# Reading a nanobody interface with YigI

The target is the bacterial medium/long-chain acyl-CoA thioesterase YigI.

Target sequence: MSAPETAPKFDFNEQVADSFLANRRKSGGLHDFLGFTTVAVGPGTMQGRFEVRDEFLTPFGNMHGGVLSAFCDHLLGTVCYPVMKEGQWAATTEFKINLTRPVTKGEVDGYATIVTMGRTQAVVRIDVHNGGRLCAMAQGTVTIMDPR

Starting nanobody, numbered sequentially: DVQLVESGGGSVQAGGSLRLSCAASGKNLNLNAVGWFRQAPGKEREGVAAGRVGFATFYYADSVKGRFTVSLDNAENTVYLQMNSLKPEDTALYYCAAASDFIWDFFDADEYAYWGQGTQVTVSS

Backbone model:
């Protein structure tokens, strides 16, 4: 089976990809507190994952949409690194999220795909599934900056 | 233009194992999702295992978790379903399915455009 078609011109850095998969990037901060991990990395693609915890739930028993927003922002901020030039850095400029299904428990998987990538910007789409069912979708812009 | 061919079905005693194969061929094998479905006599077709092509995760029906495992061989365009600790309740016609478009629910058969003819699995007591 072929993978979904991605933009064919990525310069994929396997060492950077391996470091995300091994979770050897600097730990700490919000992503680490929320338990976000990297499960798969390919040219222009990244899969992240986290487990729903009771602390993520609103008083009504559904996961707060802000957790999914943080997850999508995390993926936006990281998906370009394996395909950027060394020394460049990336930051989320904006994104929109649609919350399409309540989440209460279990694993959440995010599938980020770079839709287009230029010298200074990339557009990224993210589909988020909980137990194989779509629970959020996002699209956003990443700014790519040269080293100072 | 995508063809799916299942193989590996057969009869086995409860507790046994089988491995199903699904070979994909055709033009433009840009598939987004792949899955295994099954249909027992007199029952509706149900999802067994499915996931997004090119990513590491497959989702499993609760009834088969821990017993069934999907794997991919991208070089051979083949999907496998390893079925261990088989039970009589697993008796069914097993189908491989694939989609080229966006998937809302990996276990919704209506979202899959391509289907094999199926392979029979029979588990005796």
């Amino acid at each position: 089976m072929s993978a979904p078609e991605t933009a064919p011109k990525f310069d994929f850095n396997e060492q950077v990809a391996d470091s995300f998969l091994a979770n050897r990037r600097k730990s700490g901060g919000l992503h680490d507190f929320l338990g976000f991990t990297t499960v798969a990395v390919g040219p222009g693609t990244m899969q992240g994952r986290f487990e729903v915890r009771d602390e993520f739930l609103t008083p009504f028993g559904n996961m707060h949409g802000g957790v999914l927003s943080a997850f999508c922002d995390h993926l936006l901020g990281t998906v370009c690194y394996p395909v950027m030039k060394e020394g460049q850095w990336a930051a989320t400029t904006e994104f929109k999220i649609n919350l399409t299904r309540p989440v209460t428990k279990g694993e959440v998987d995010g599938y980020a795909t770079i839709v287009t990538m230029g010298r200074t910007q990339a557009v990224v789409r993210i589909d988020v599934h909980n137990g194989g069912r779509l629970c959020a979708m996002a699209q956003g812009t990443v700014t790519i900056m040269d080293p100072r | 233009d995508v063809q799916l061919v299942e193989s590996g079905g057969g009869s086995v005693q409860a507790g046994g194992s089988l491995r199903l194969s699904c070979a994909a061929s055709g033009k433009n094998l840009n598939l987004n999702a792949v899955g295994w479905f099954r249909q027992a006599p007199g029952k509706e077709r149900e999802g067994v295992a499915a996931g997004r092509v090119g990513f590491a995760t497959f989702y499993y029906a609760d009834s088969v978790k821990g017993r069934f495992t999907v794997s991919l061989d991208n070089a051979e365009n083949t999907v496998y379903l390893q079925m261990n600790s088989l039970k009589p309740e697993d008796t069914a016609l097993y189908y491989c399915a694939a989609a080229s478009d966006f998937i809302w629910d990996f276990f919704d058969a209506d979202e899959y455009a391509y289907w094999g003819q199926g392979t029979q699995v029979t588990v005796s007591s």

Every structure and effect on binding described here comes from computation, not from experiment.

## CDR1 and the CDR3 contacts around target R133

Step 1 combines N30V in CDR1 with D105E in CDR3 and is predicted to weaken binding. In the starting design, binder N30 only grazes the target's N-terminal segment, while binder D105 lies against target R133 and forms a salt bridge with it. The variant cannot be placed reliably, so its contacts are unknown. Glutamate keeps the charge, but its extra length may spoil the pairing.

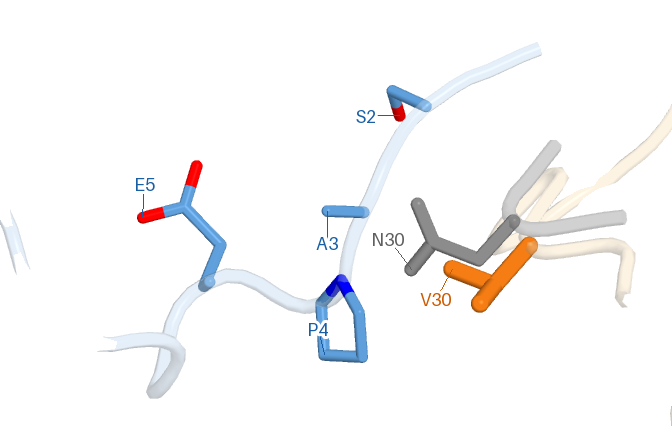
N30V beside target S2, A3, P4 and E5, with the old side chain gray, the new one orange and target residues blue. Dashes in these pictures mark polar contacts in a single prediction; the text goes by what most predictions agree on, which may be fewer bonds.

Step 2, D105S with F106Q, is also predicted to weaken binding. Binder F106 rests against target H129 and G132 and shares a backbone hydrogen bond with G132. Again no dependable placement emerges. Losing both a charge partner for target R133 and an aromatic surface is a plausible cause. The starting design remains the current lead.

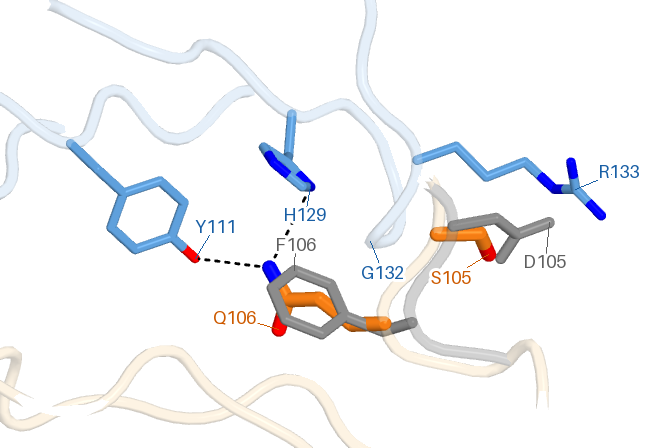
F106Q and D105S with target Y111, H129, G132 and R133.

## The strands carrying target Q47, Y111 and L134

Step 3 makes L29S in CDR1, R52L in CDR2 and D110K in CDR3, which together are predicted to strengthen binding. Binder L52 gives up arginine's salt bridge to target D127 but still touches target Y111, whose ring suits a nonpolar neighbor. Binder position 29 skims the target's N-terminus before and after, and position 110 makes no lasting contact.

Three CDR2 hydrogen bonds disappear, while binder F55 gains contact with target M46 and binder F106 with target Y111. Better packing may outweigh the polar losses, though no substitution can be credited alone. All three enter the current lead.

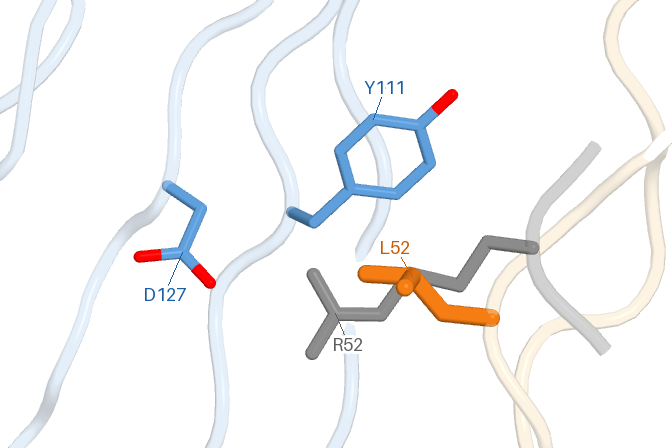
R52L with target Y111 and D127.

Step 4, V53Y with F55L in CDR2, is predicted to weaken binding greatly. Binder V53 touches target A3, and binder F55 spreads across two target strands, at T45 to Q47 and at Y111 and A112. The variant has no trustworthy bound arrangement. Leucine may cover this broad patch less well than a flat ring, or tyrosine may crowd the target's N-terminus.

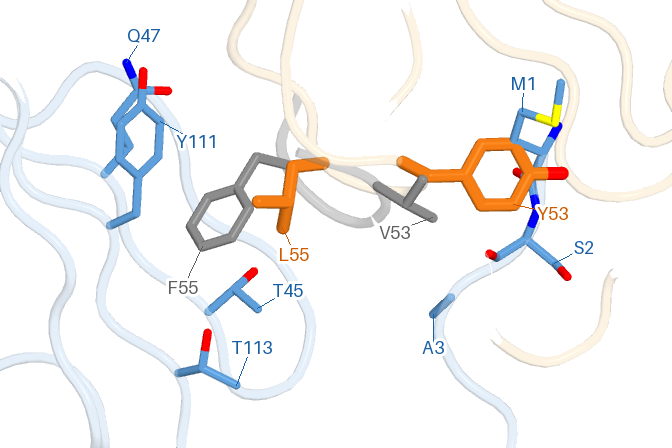
F55L and V53Y, laid onto the earlier design's pose, with target M1 to A3, T45, Q47, Y111 and T113.

Step 5, T57S in CDR2 with W104S in CDR3, is predicted to strengthen binding greatly. Binder S57 retains a hydroxyl and the hydrogen bond to target Q47. Binder S104 keeps the backbone hydrogen bond to target L134, which needs no large side chain, but loses tryptophan's packing there. Binder F102 also loses contact with target M137. These contacts do not explain so large a gain. Both serines are carried forward.

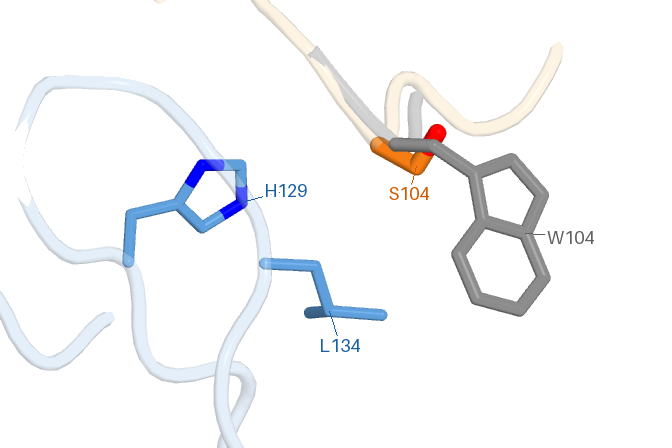
W104S with target H129 and L134.

## CDR3 near target D127 and H129

In step 6, N30V with F102H leaves predicted binding about the same. Binder V30 settles against target P4, which asparagine only brushed. Binder H102 preserves phenylalanine's contact with target L134, and its polar ring adds a hydrogen bond to target D127. That bond may only repay the cost of removing water from the two groups. Neither substitution is kept.

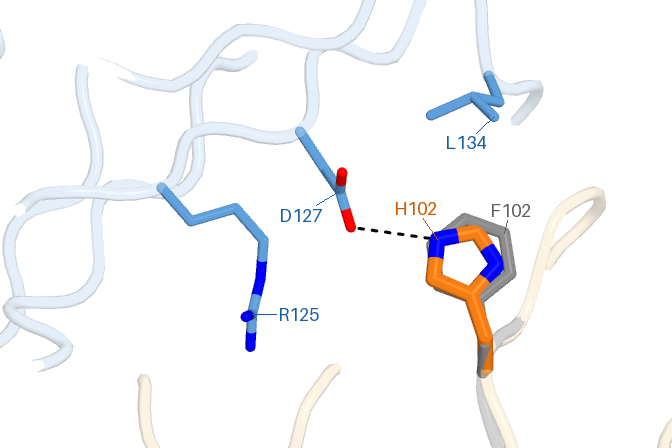
F102H with target R125, D127 and L134.

Step 7 brings S57N, F102V and F106Y, and is predicted to weaken binding sharply. In the current lead, these binder positions respectively bond to target Q47, touch target L134 and sit among target Y111, H129 and G132. The variant's position on the target is uncertain. Asparagine changes the hydrogen-bond geometry, valine shortens the reach and tyrosine adds a hydroxyl that needs room, so any of them could contribute.

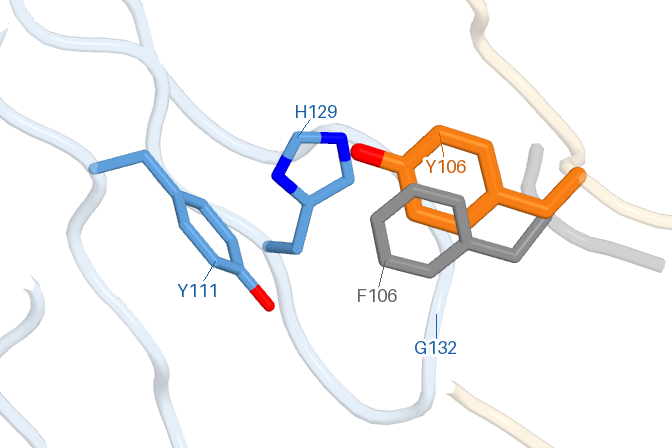
F106Y with target Y111, H129 and G132.

## The target's N-terminal segment

Step 8 pairs L31V in CDR1 with G54N in CDR2, and predicted binding is essentially unchanged. Binder V31 meets target M1, where leucine has no stable contact in the current lead. Binder N54 leans on target A3, whereas glycine only grazed target T45. Contacts with a possibly mobile chain end may be worth little, and the pair is not retained.

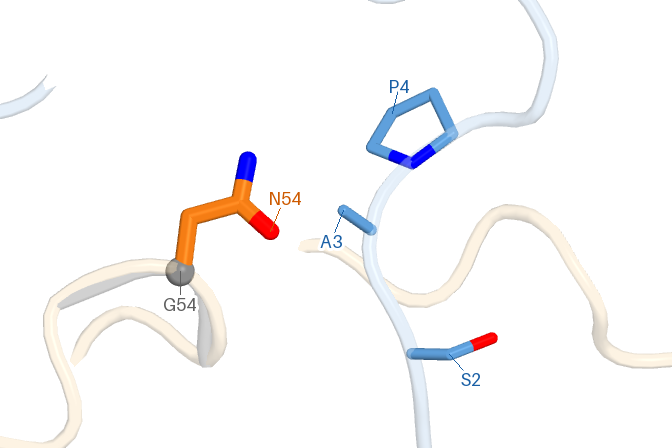
G54N with target S2, A3 and P4.

Step 9 joins N30Y to L31V and is predicted to weaken binding. Binder V31 again reaches target M1, and binder Y30 lies against target S2 and P4 in place of asparagine's glancing touch. Comparison with step 8 casts suspicion on the bulky tyrosine, although the contacts reveal no cause. More contact does not guarantee a better prediction.

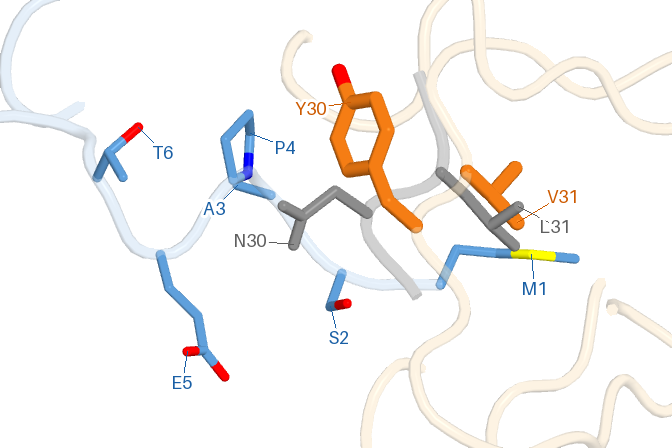
N30Y and L31V with target residues M1 through T6.

## Around the target's G131–G132 loop

Step 10, S57N with F106L, is predicted to weaken binding by a large margin. Binder N57 bonds to target R49 and Y111 instead of Q47. Binder L106 holds on to target G132 but lacks phenylalanine's contacts with the rings of target Y111 and H129. Binder F55 loses part of its patch, and framework K65 loses its salt bridge to target E107. New hydrogen bonds from binder Y59 to target D109 and Y111 apparently cannot compensate.

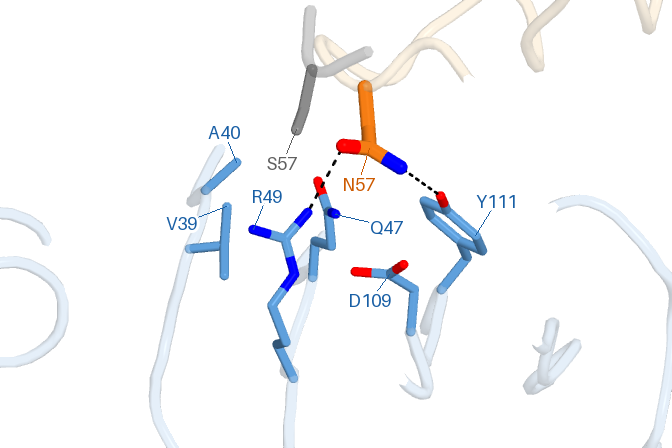
S57N with target V39, A40, Q47, R49, D109 and Y111.

In step 11, Y59G in CDR2 and F102L are likewise predicted to weaken binding greatly. Binder Y59 covers target G131 and G132 and hydrogen bonds to the G131 backbone, and glycine does neither. Binder L102 leaves target L134 and only skims target R125 and D127. Removing the two rings probably costs support at both the loop and the neighboring strand.

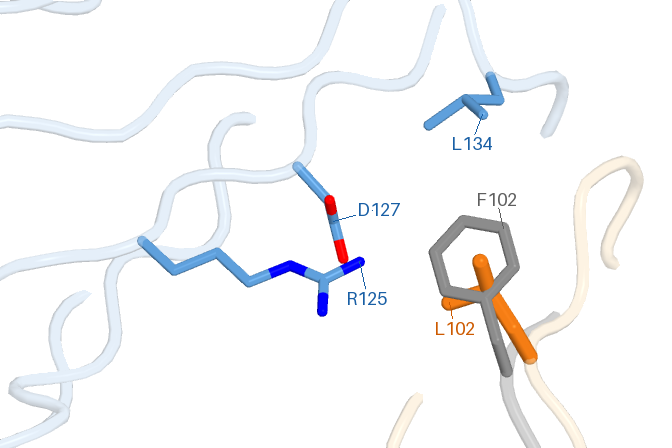
F102L with target R125, D127 and L134.

## From the target's N-terminus to T45 and Y111

Step 12 introduces N30G and G54K, a pair predicted to strengthen binding. Binder G30, like asparagine, has only a light touch on the target's N-terminus. Binder K54 lies against target T45, which glycine hardly reached. Lysine's long hydrocarbon stem may supply useful packing, and glycine may let CDR1 relax, but their effects are not separated. Both join the current lead.

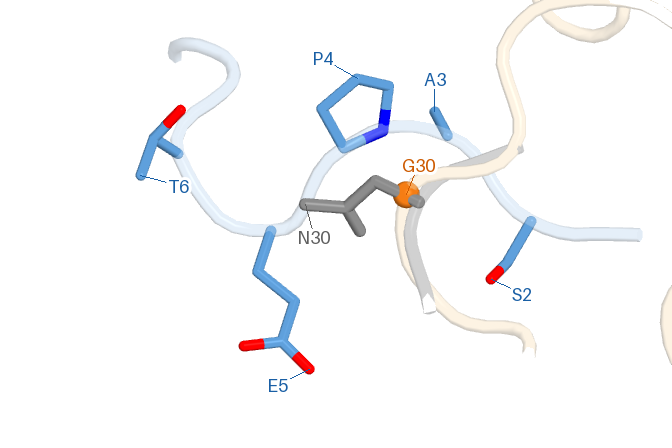
N30G with target S2, A3, P4, E5 and T6.

Step 13, L31H with L52W, is predicted to weaken binding. Binder L31 touches target M1 in this lead, and histidine loses that contact. Binder W52 still meets target Y111, but its bulk may displace its neighbors: binder F55 loses target A112, binder Y59 its bond to target G131, and binder S104 the packing it now makes with target L134. Added CDR2 hydrogen bonds to target D109 and Y111 do not rescue the variant.

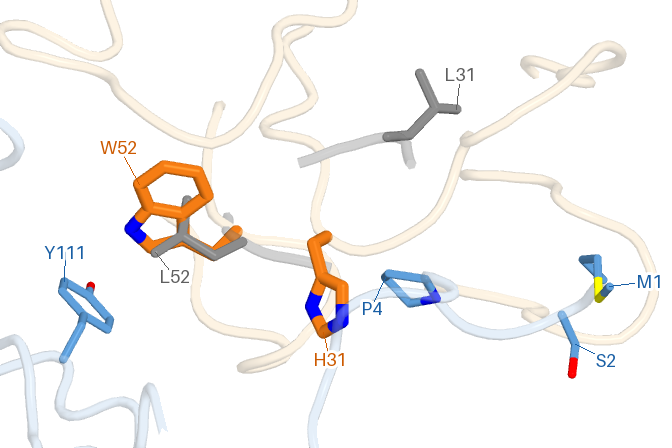
L52W and L31H with target M1, S2, P4 and Y111.

In step 14, N28Q in CDR1 and K54H are predicted to weaken binding. Binder position 28 loses a faint contact with target S2. Binder H54 lies against target A3 and P4 instead of T45, and framework N74 picks up target M1. Trading a strand contact for contacts with the chain end seems a poor exchange.

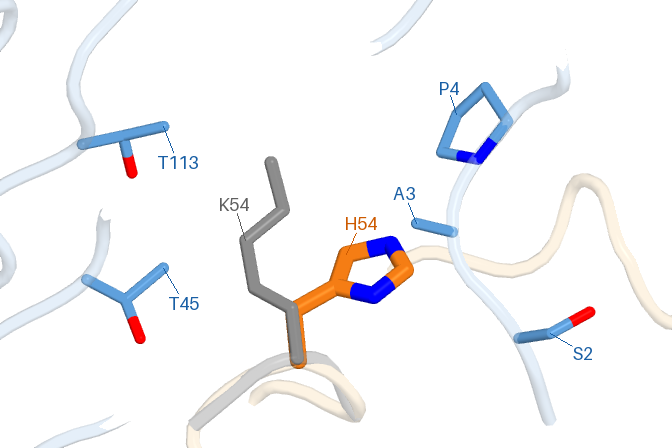
K54H with target S2, A3, P4, T45 and T113.

Step 15 combines L52Y, F55Y and F102N, and is predicted to weaken binding severely. Binder Y52 stays on target Y111. Binder Y55 gains hydrogen bonds to target T113 and the A112 backbone but loses packing against A112. Binder N102 bonds to target D127 instead of lying across D127 and L134, and binder S104 also loses its packing with target L134. The new polar bonds seem unable to replace close nonpolar contact.

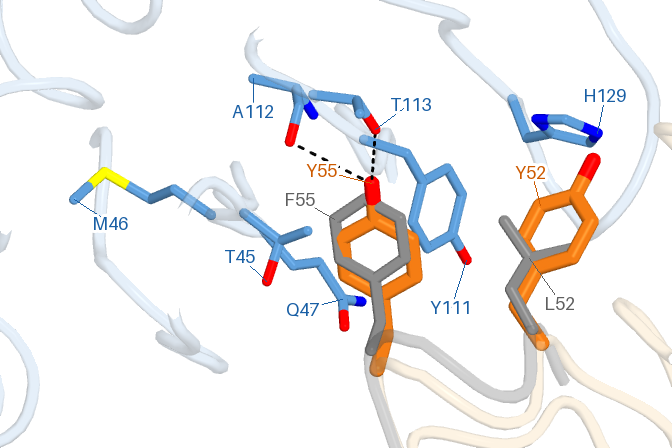
F55Y and L52Y with target T45, M46, Q47, Y111, A112, T113 and H129.

## The whole interface

The best design is the lead from step 12, carrying L29S, N30G, R52L, G54K, T57S, W104S and D110K. Its interface is modelled with confidence, and its predicted binding is much stronger than that of the start.

Final sequence: DVQLVESGGGSVQAGGSLRLSCAASGKNSGLNAVGWFRQAPGKEREGVAAGLVKFASFYYADSVKGRFTVSLDNAENTVYLQMNSLKPEDTALYYCAAASDFISDFFDAKEYAYWGQGTQVTVSS

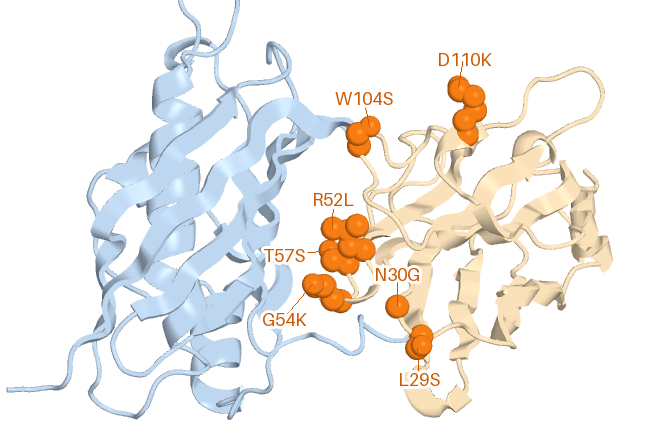
The final complex, with the target pale blue, the binder pale orange and side chains that differ from the start as orange spheres.

Because every step changes several residues, preferences at single positions are inferences. The predictions favor a binder built on rings: F55 across target T45 to Q47, Y111 and A112; Y59 on the target's G131–G132 loop; F106 among target Y111, H129 and G132; and F102 on target L134, where histidine also appears tolerable.

Around these, they favor binder L52 against target Y111, a long K54 against target T45, a small hydroxyl at 57 for target Q47, and aspartate at 105 for target R133. Binder positions 104 and 106 bond through their backbones to target L134 and G132, and serine suffices at 104.

They argue against replacing those rings with smaller side chains, and against combinations with tyrosine at binder 55 or 106, a large aromatic at 52, or asparagine at 57. Extra contacts with the target's N-terminus bring no consistent predicted benefit, and added hydrogen bonds are a poor trade when packing on the strands is lost.